Biochemist: The target is a glycosyl transferase from Eubacteriales, or possibly one domain of it: MQIKLFHKSQKELANAINTVIDQYYNDEIDEVVLKRLIFSLVKNNESKVFKDKNFTTIIKQRCGKRRLELLEKIIINEDRRCDQ

The starting minibinder is: SEKREVENMQNDLQSSIEEYRKDPSAEKLRRLISQYKYIDRALDELERKFPGDREVIYLGLFLNDLHALIHESIAEFKKREGVSGIETLQ

Modelled complex:
């Protein structure tokens, strides 16, 4: 699986995030790979994912409620583990 | 029965999206928004009743795709109609 890690636009980034999440739900990748790919996408494109500690409007609109719920859970779990 | 409902919702959603993409219009967009709202409420209940069910998950992903299409479509119609010509969609 080839995932571009740096994206010039929020639309392109949202498409990459959605692809990774969909691959997880289709059993193409496991939770470990999902988390690593999501963390890499977010960290390499942080200003396109977040504005003022919230998801950007484009990310919210293009990922949608249910994909965003998974994305948020992955990000929150990382925050809990950062001191471990 | 509830599994059959999920399949029917998914098929209806796919058909409506295909019809809209083929010949977009404000009337079809309003119908997509109504369909989104209806299925979103129904799916919230199904997700509680059947956590982790794959067909329910897949319907949720289709609903996310419809959500993205709706927002893209609203932006497109606002550009074409101008601010004064834009209807508030429910």
């Amino acid at each position: 699986m080839q995932i571009k890690l740096f994206h010039k636009s929020q639309k392109e980034l949202a498409n990459a995030i959605n692809t990774v999440i969909d691959q997880y739900y289709n059993d193409e990748i496991d939770e470990v790979v999902l988390k690593r790919l999501i963390f890499s996408l977010v960290k390499n494109n942080e200003s396109k994912v977040f504005k003022d500690k919230n998801f950007t409007t484009i990310i919210k609109q293009r990922c949608g409620k249910r994909r965003l719920e998974l994305l948020e859970k992955i990000i929150i779990n990382e925050d809990r583990r950062c001191d471990q | 029965s509830e599994k059959r409902e999920v399949e029917n919702m998914q098929n209806d959603l796919q058909s409506s999206i295909e019809e809209y993409r083929k010949d977009p219009s404000a009337e079809k967009l309003r119908r997509l928004i109504s369909q989104y709202k209806y299925i979103d409420r129904a799916l919230d209940e199904l997700e509680r009743k059947f956590p982790g069910d794959r067909e329910v998950i897949y319907l949720g992903l289709f609903l996310n795709d419809l959500h993205a299409l709706i927002h893209e479509s609203i932006a497109e119609f606002k550009k074409r109609e101008g601010v004064s010509g834009i209807e508030t969609l429910q």

Structural biologist: All structures and binding outcomes here are computed, not measured.

Biochemist: The binder's His71 rests against target Gln61. Would an H71N variant beat the starting design, our first reference?

Structural biologist: Probably not; it is predicted to fall far short. No reliable binding pose emerges, so the cause is unclear.

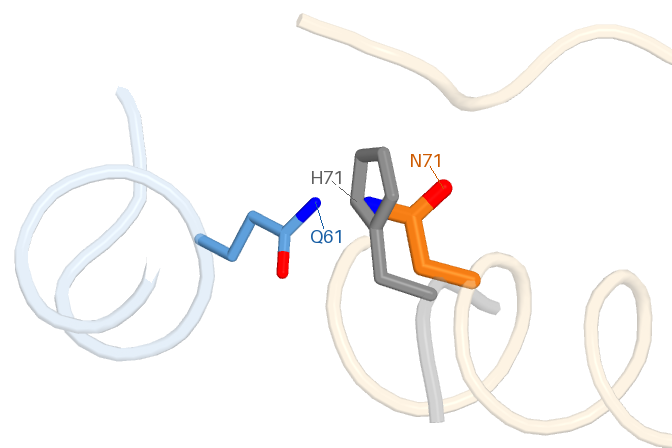
Close-up of H71N and target Gln61, with the old side chain gray, the new one orange and the target blue. These views use one predicted model apiece and draw its polar contacts as dashes; a bond that most other predictions lack is treated as absent in the text.

Biochemist: Binder Tyr58 grazes target Tyr25 and Asn26. Does Y58H reduce affinity?

Structural biologist: No, predicted affinity rises. His58 hydrogen-bonds to target Asn26, so a glancing contact seems to become a useful polar one. This variant becomes the reference.

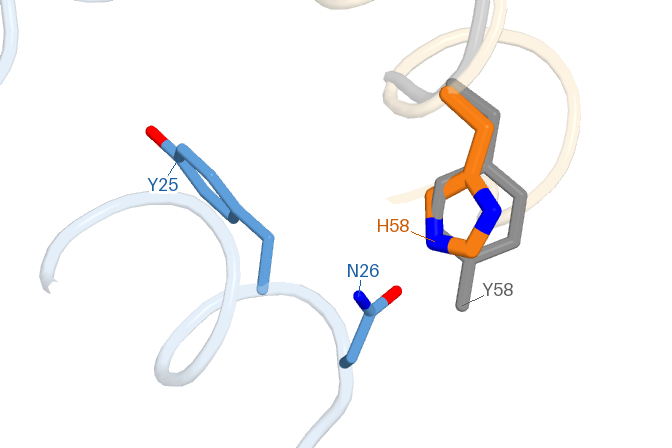
Close-up of Y58H with target Tyr25 and Asn26.

Biochemist: Binder Leu61 packs against target Tyr25 and Arg67. Would L61V bind any differently?

Structural biologist: Yes, far more weakly in the prediction, with no dependable pose. Valine may be too short to reach both partners.

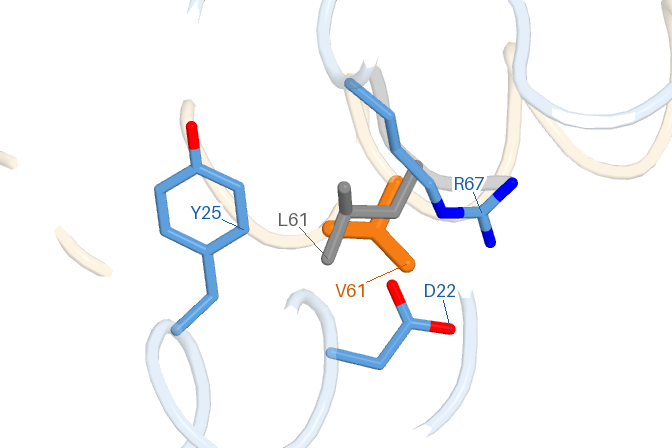
Close-up of L61V with target Asp22, Tyr25 and Arg67.

Biochemist: How would you label L61Y, at that same leucine?

Structural biologist: Highly detrimental, as modelled. Again there is no convincing pose. With smaller and larger side chains both failing, shape probably matters.

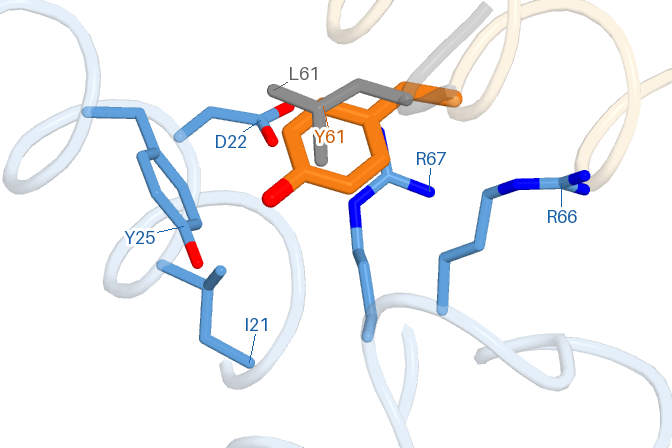
Close-up of L61Y with target Ile21, Asp22, Tyr25, Arg66 and Arg67.

Biochemist: Binder Arg54 forms a salt bridge with target Asp27. Would R54E outdo the reference?

Structural biologist: Probably not; expect it to be far weaker. Glu54 keeps no lasting hold on the target, plausibly because one negative charge now faces another.

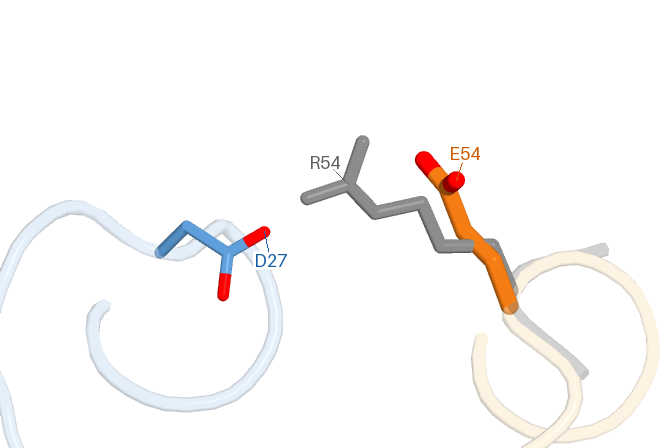
Close-up of R54E with target Asp27.

Biochemist: Binder Glu72 pairs with target Arg62. Does E72Q cost affinity?

Structural biologist: No, computed affinity stays about level. Neutral Gln72 only brushes that arginine, suggesting the salt bridge contributes little.

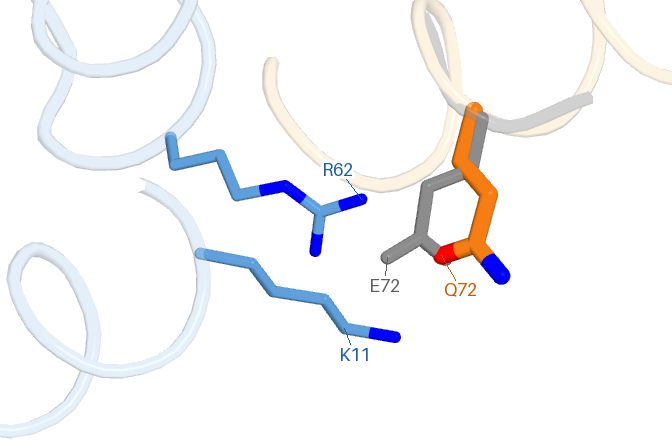
Close-up of E72Q with target Lys11 and Arg62.

Biochemist: Binder Leu43 leans on target Arg66, and binder Asn64 nestles against the target's Cys63, Gly64, Arg66 and Arg67, hydrogen-bonding to the arginines' backbone. Would L43N/L61F/N64V/E72Y, which also replaces Leu61 and Glu72, alter binding?

Structural biologist: Yes, predicted binding is far weaker, without a trustworthy pose. Valine's side chain cannot make those hydrogen bonds, but the blame can't be assigned to one swap.

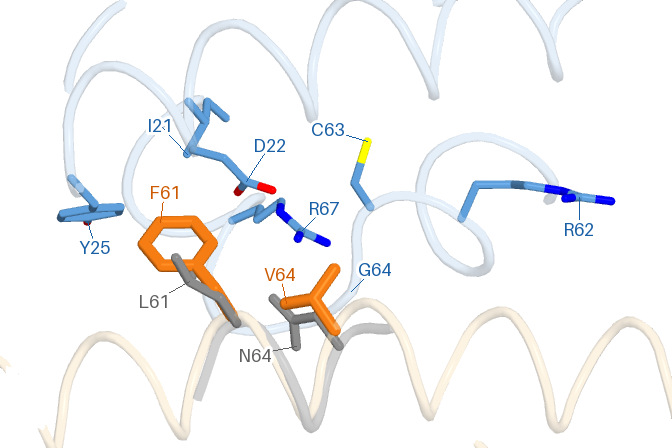
Close-up of N64V and L61F laid onto the reference's pose, with target Ile21, Asp22, Tyr25 and Arg62 among the residues drawn.

Biochemist: Back to His71, against target Gln61. Is H71T beneficial, detrimental or neutral?

Structural biologist: Detrimental, by prediction. Thr71 hardly reaches that glutamine. Binder His67 also loses its packing and backbone hydrogen bond there, and binder Asn64 leaves target Cys63, so the neighbouring contacts seem to loosen.

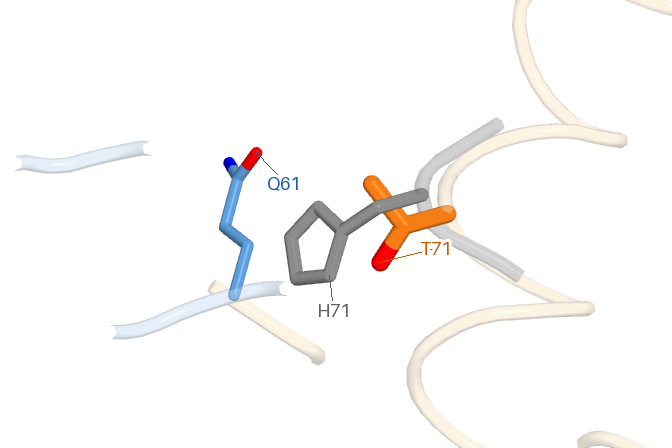
Close-up of H71T with target Gln61.

Biochemist: Binder Asp40 pairs with target Lys65 and Arg66. Would D40Q/H58I/N64L/H67Y, which also replaces the hydrogen-bonding His58, Asn64 and His67, beat the reference?

Structural biologist: Probably not; it is modelled as far worse and finds no reliable pose. Losing several polar contacts together could explain that, though none is isolated.

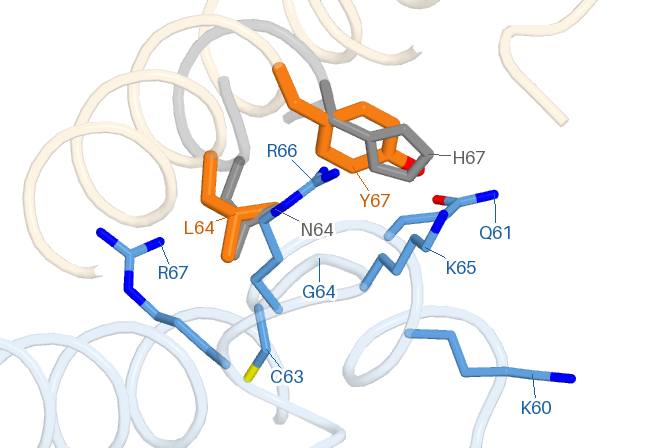
Close-up of N64L and H67Y laid onto the reference's pose, with the target's Lys60, Gln61 and Cys63 through Arg67.

Biochemist: On the binder, Leu43 and Glu47 press on target Arg66, Glu47 with a salt bridge, while Leu63 skims it and Ala68 meets target Arg62. Does L43R/E47H/L63E/A68I lower affinity?

Structural biologist: Yes, predicted affinity drops sharply, and the pose is uncertain. Adding an arginine and removing an acid beside target Arg66 may cause repulsion, but the other swaps could matter too.

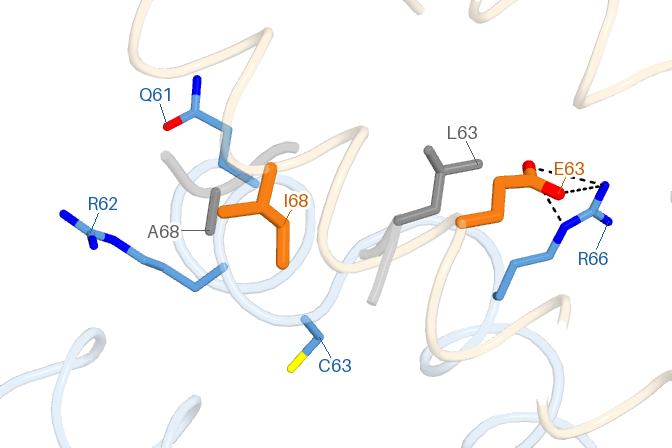
Close-up of A68I and L63E with target Gln61, Arg62, Cys63 and Arg66.

Biochemist: Binder Asp44 forms salt bridges with target Lys65 and Arg66. Would D44S make a difference?

Structural biologist: Essentially none is predicted. Ser44 scarcely touches either, but the binder's Asp40 and Glu47 may supply enough negative charge. The reference keeps Asp44.

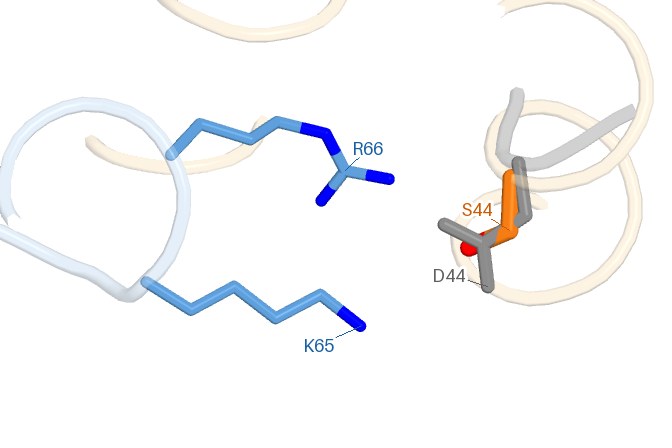
Close-up of D44S with target Lys65 and Arg66.

Biochemist: What label goes on L61F alone, where leucine meets target Tyr25 and Arg67?

Structural biologist: Strongly detrimental in the model. Phe61 keeps both partners and adds target Ile21, while binder Arg54 settles against target Tyr25. But binder Asn64 loses packing with target Cys63 and Arg67, and binder His67 loses its hydrogen bond. The ring probably nudges the helix out of place.

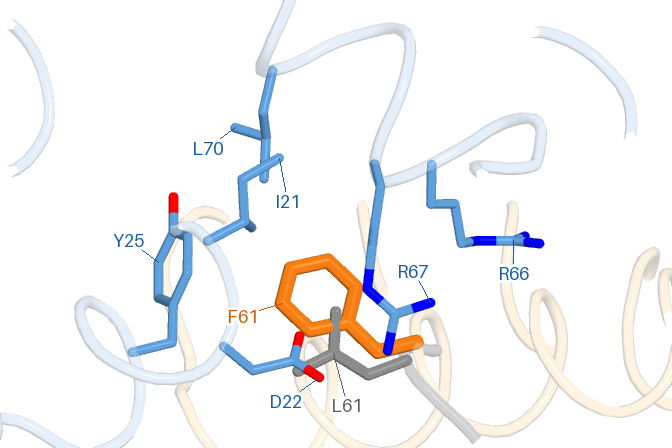
Close-up of L61F with target Ile21, Asp22, Tyr25, Arg66, Arg67 and Leu70.

Biochemist: Binder Asn64 hydrogen-bonds to the backbone of target Arg66 and Arg67. Would N64Q improve on the reference?

Structural biologist: Probably not; it is expected to trail badly, with no credible pose. Glutamine offers the same amide, so its extra length is the likely problem.

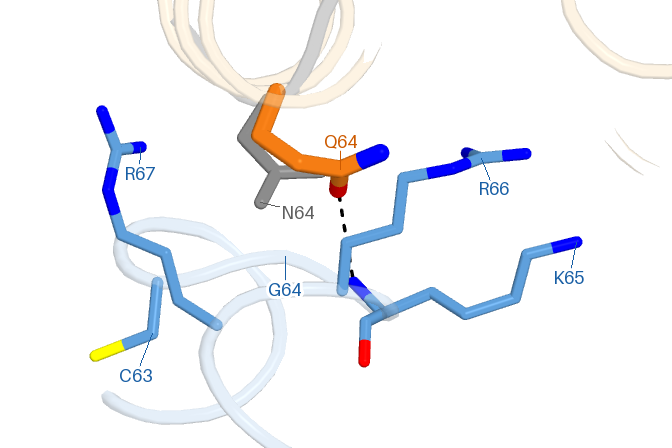
Close-up of N64Q with the target's Cys63 through Arg67.

Biochemist: Does N64D, at that same asparagine, reduce affinity?

Structural biologist: No, predicted affinity rises greatly. Asp64 keeps the packing and hydrogen bonds and adds one to target Lys65's backbone, though binder Glu47 stops packing against target Arg66. Aspartate has asparagine's reach, and its charge probably suits the backbone NH groups at the start of this positively charged target helix. This is the new reference.

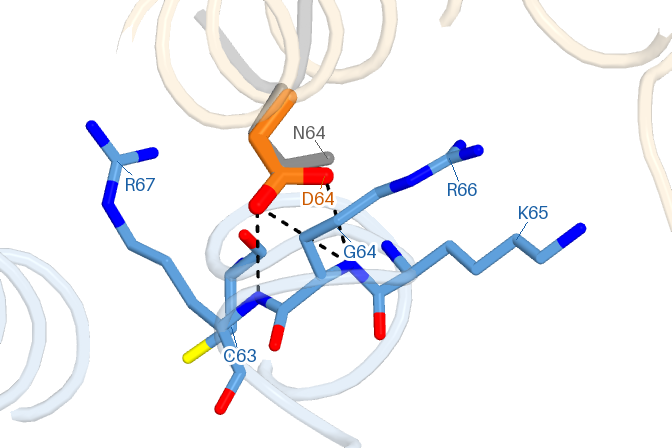
Close-up of N64D with the target's Cys63 through Arg67.

Biochemist: In this reference, binder Glu72 only grazes target Arg62. Would E72W shift binding?

Structural biologist: No, it is computed to be much the same. Tryptophan also just brushes the arginine, suggesting a tolerant edge position. Glu72 stays.

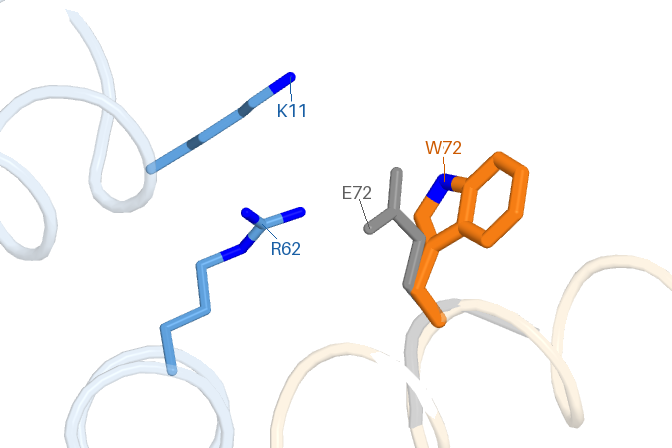
Close-up of E72W with target Lys11 and Arg62.

Biochemist: Binder Gln35, Ala75 and Phe77 have no steady target contact, while His71 rests on target Gln61. How would you label Q35D/H71N/A75N/F77Y?

Structural biologist: Beneficial, as predicted, and it becomes the reference. Asn71 packs against target Gln61, Asn75 hydrogen-bonds to it, and binder Arg54 gains a bond to target Tyr25's backbone. Asp35 and Tyr77 still make no steady contact. Asn75 may help, but no swap is isolated. H71N did badly alone in the starting design, so its effect apparently depends on context.

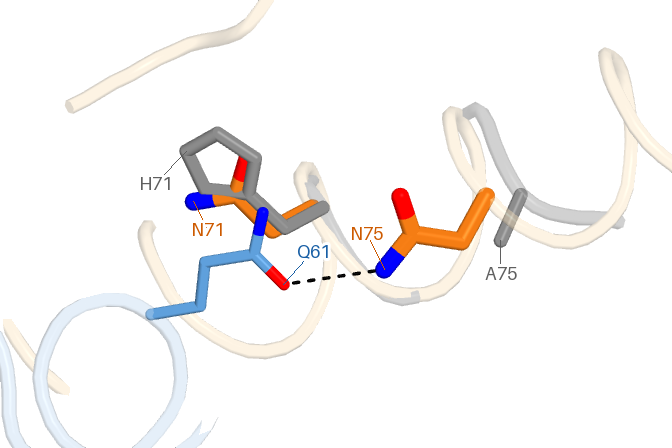
Close-up of H71N and A75N with target Gln61.

Biochemist: Binder Leu43 and Leu63 touch target Arg66, the latter lightly, Leu61 meets target Tyr25 and Arg67, and Asp64 grips the target backbone. Would L43P/L61I/L63Y/D64E beat the reference?

Structural biologist: Probably not; the prediction is far worse. Pro43 barely reaches target Arg66 and Tyr63 loses touch, though Ile61 adds packing there. Glu64 gains a salt bridge to that arginine but gives up target Cys63, Gly64 and Arg67. Binder Asp40 loses its salt bridges, and binder Arg54's backbone bond shifts to target Tyr24. Proline may distort the binder's second helix and glutamate may be too long, but their effects can't be separated.

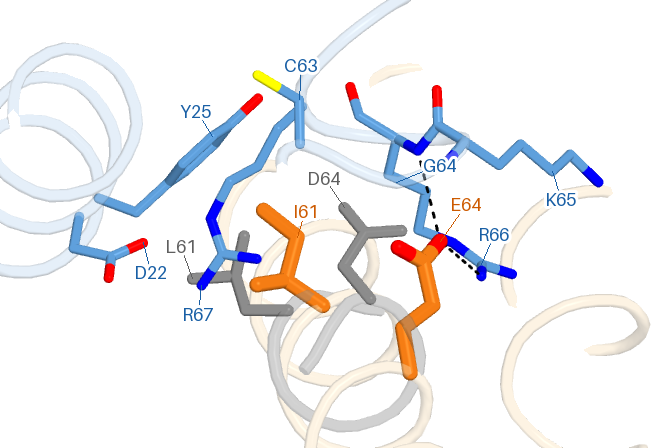
Close-up of D64E and L61I with target Asp22, Tyr25 and Cys63 through Arg67.

Biochemist: Binder Asn71 packs against target Gln61. Does N71H reduce affinity?

Structural biologist: No, modelled affinity is essentially unchanged. Histidine packs there too, which suggests Asn71 was not the source of the earlier gain. The reference keeps Asn71.

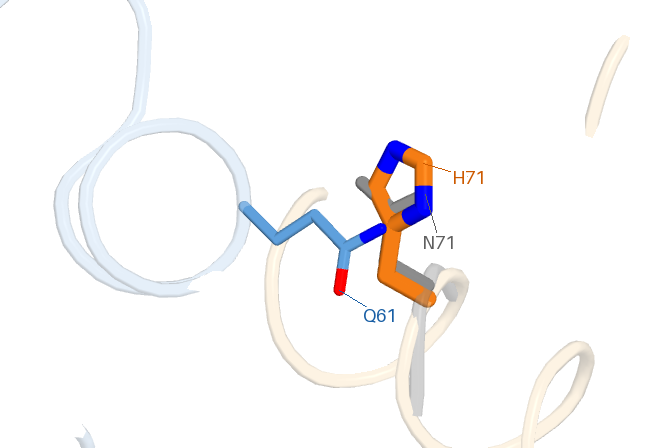
Close-up of N71H with target Gln61.

Biochemist: Which design comes out best overall?

Structural biologist: The one carrying Q35D/Y58H/N64D/H71N/A75N/F77Y, predicted to bind far better than the start, with a confidently modelled interface: SEKREVENMQNDLQSSIEEYRKDPSAEKLRRLISDYKYIDRALDELERKFPGDREVIHLGLFLDDLHALINESINEYKKREGVSGIETLQ

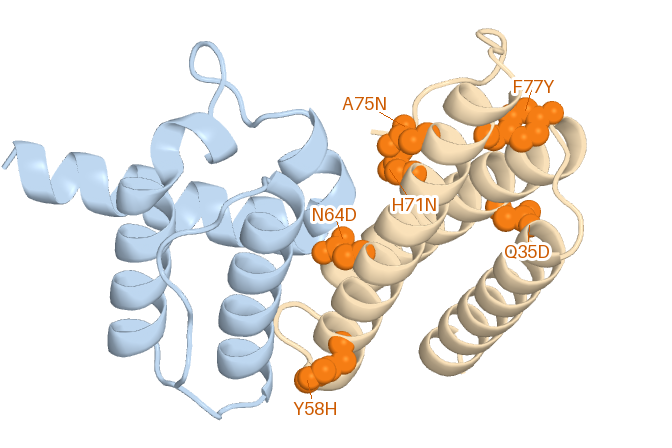
The final complex, with the target pale blue, the binder pale orange and side chains that differ from the start as orange spheres.

Biochemist: So what does this target want from a binder?

Structural biologist: The predictions favor a third helix built around Asp64, a short acid that hydrogen-bonds to the backbone of target Lys65, Arg66 and Arg67. They favor leucine at binder position 61 against target Tyr25 and Arg67, a positive Arg54 facing target Asp27, and histidine over tyrosine at binder position 58.

Around target Gln61, the favored design has His67 bonding to the backbone, Asn75 as a possible extra hydrogen bond, and asparagine or histidine at position 71, though asparagine fails in the starting background. Binder acids face the target's lysine and arginines, but Asp44 and Glu72 each appear dispensable.

The predictions argue against valine or aromatic rings at binder position 61, longer side chains at 64, an acid at 54 and threonine at 71. Near the centre, an exact fit seems to count for more than added bulk.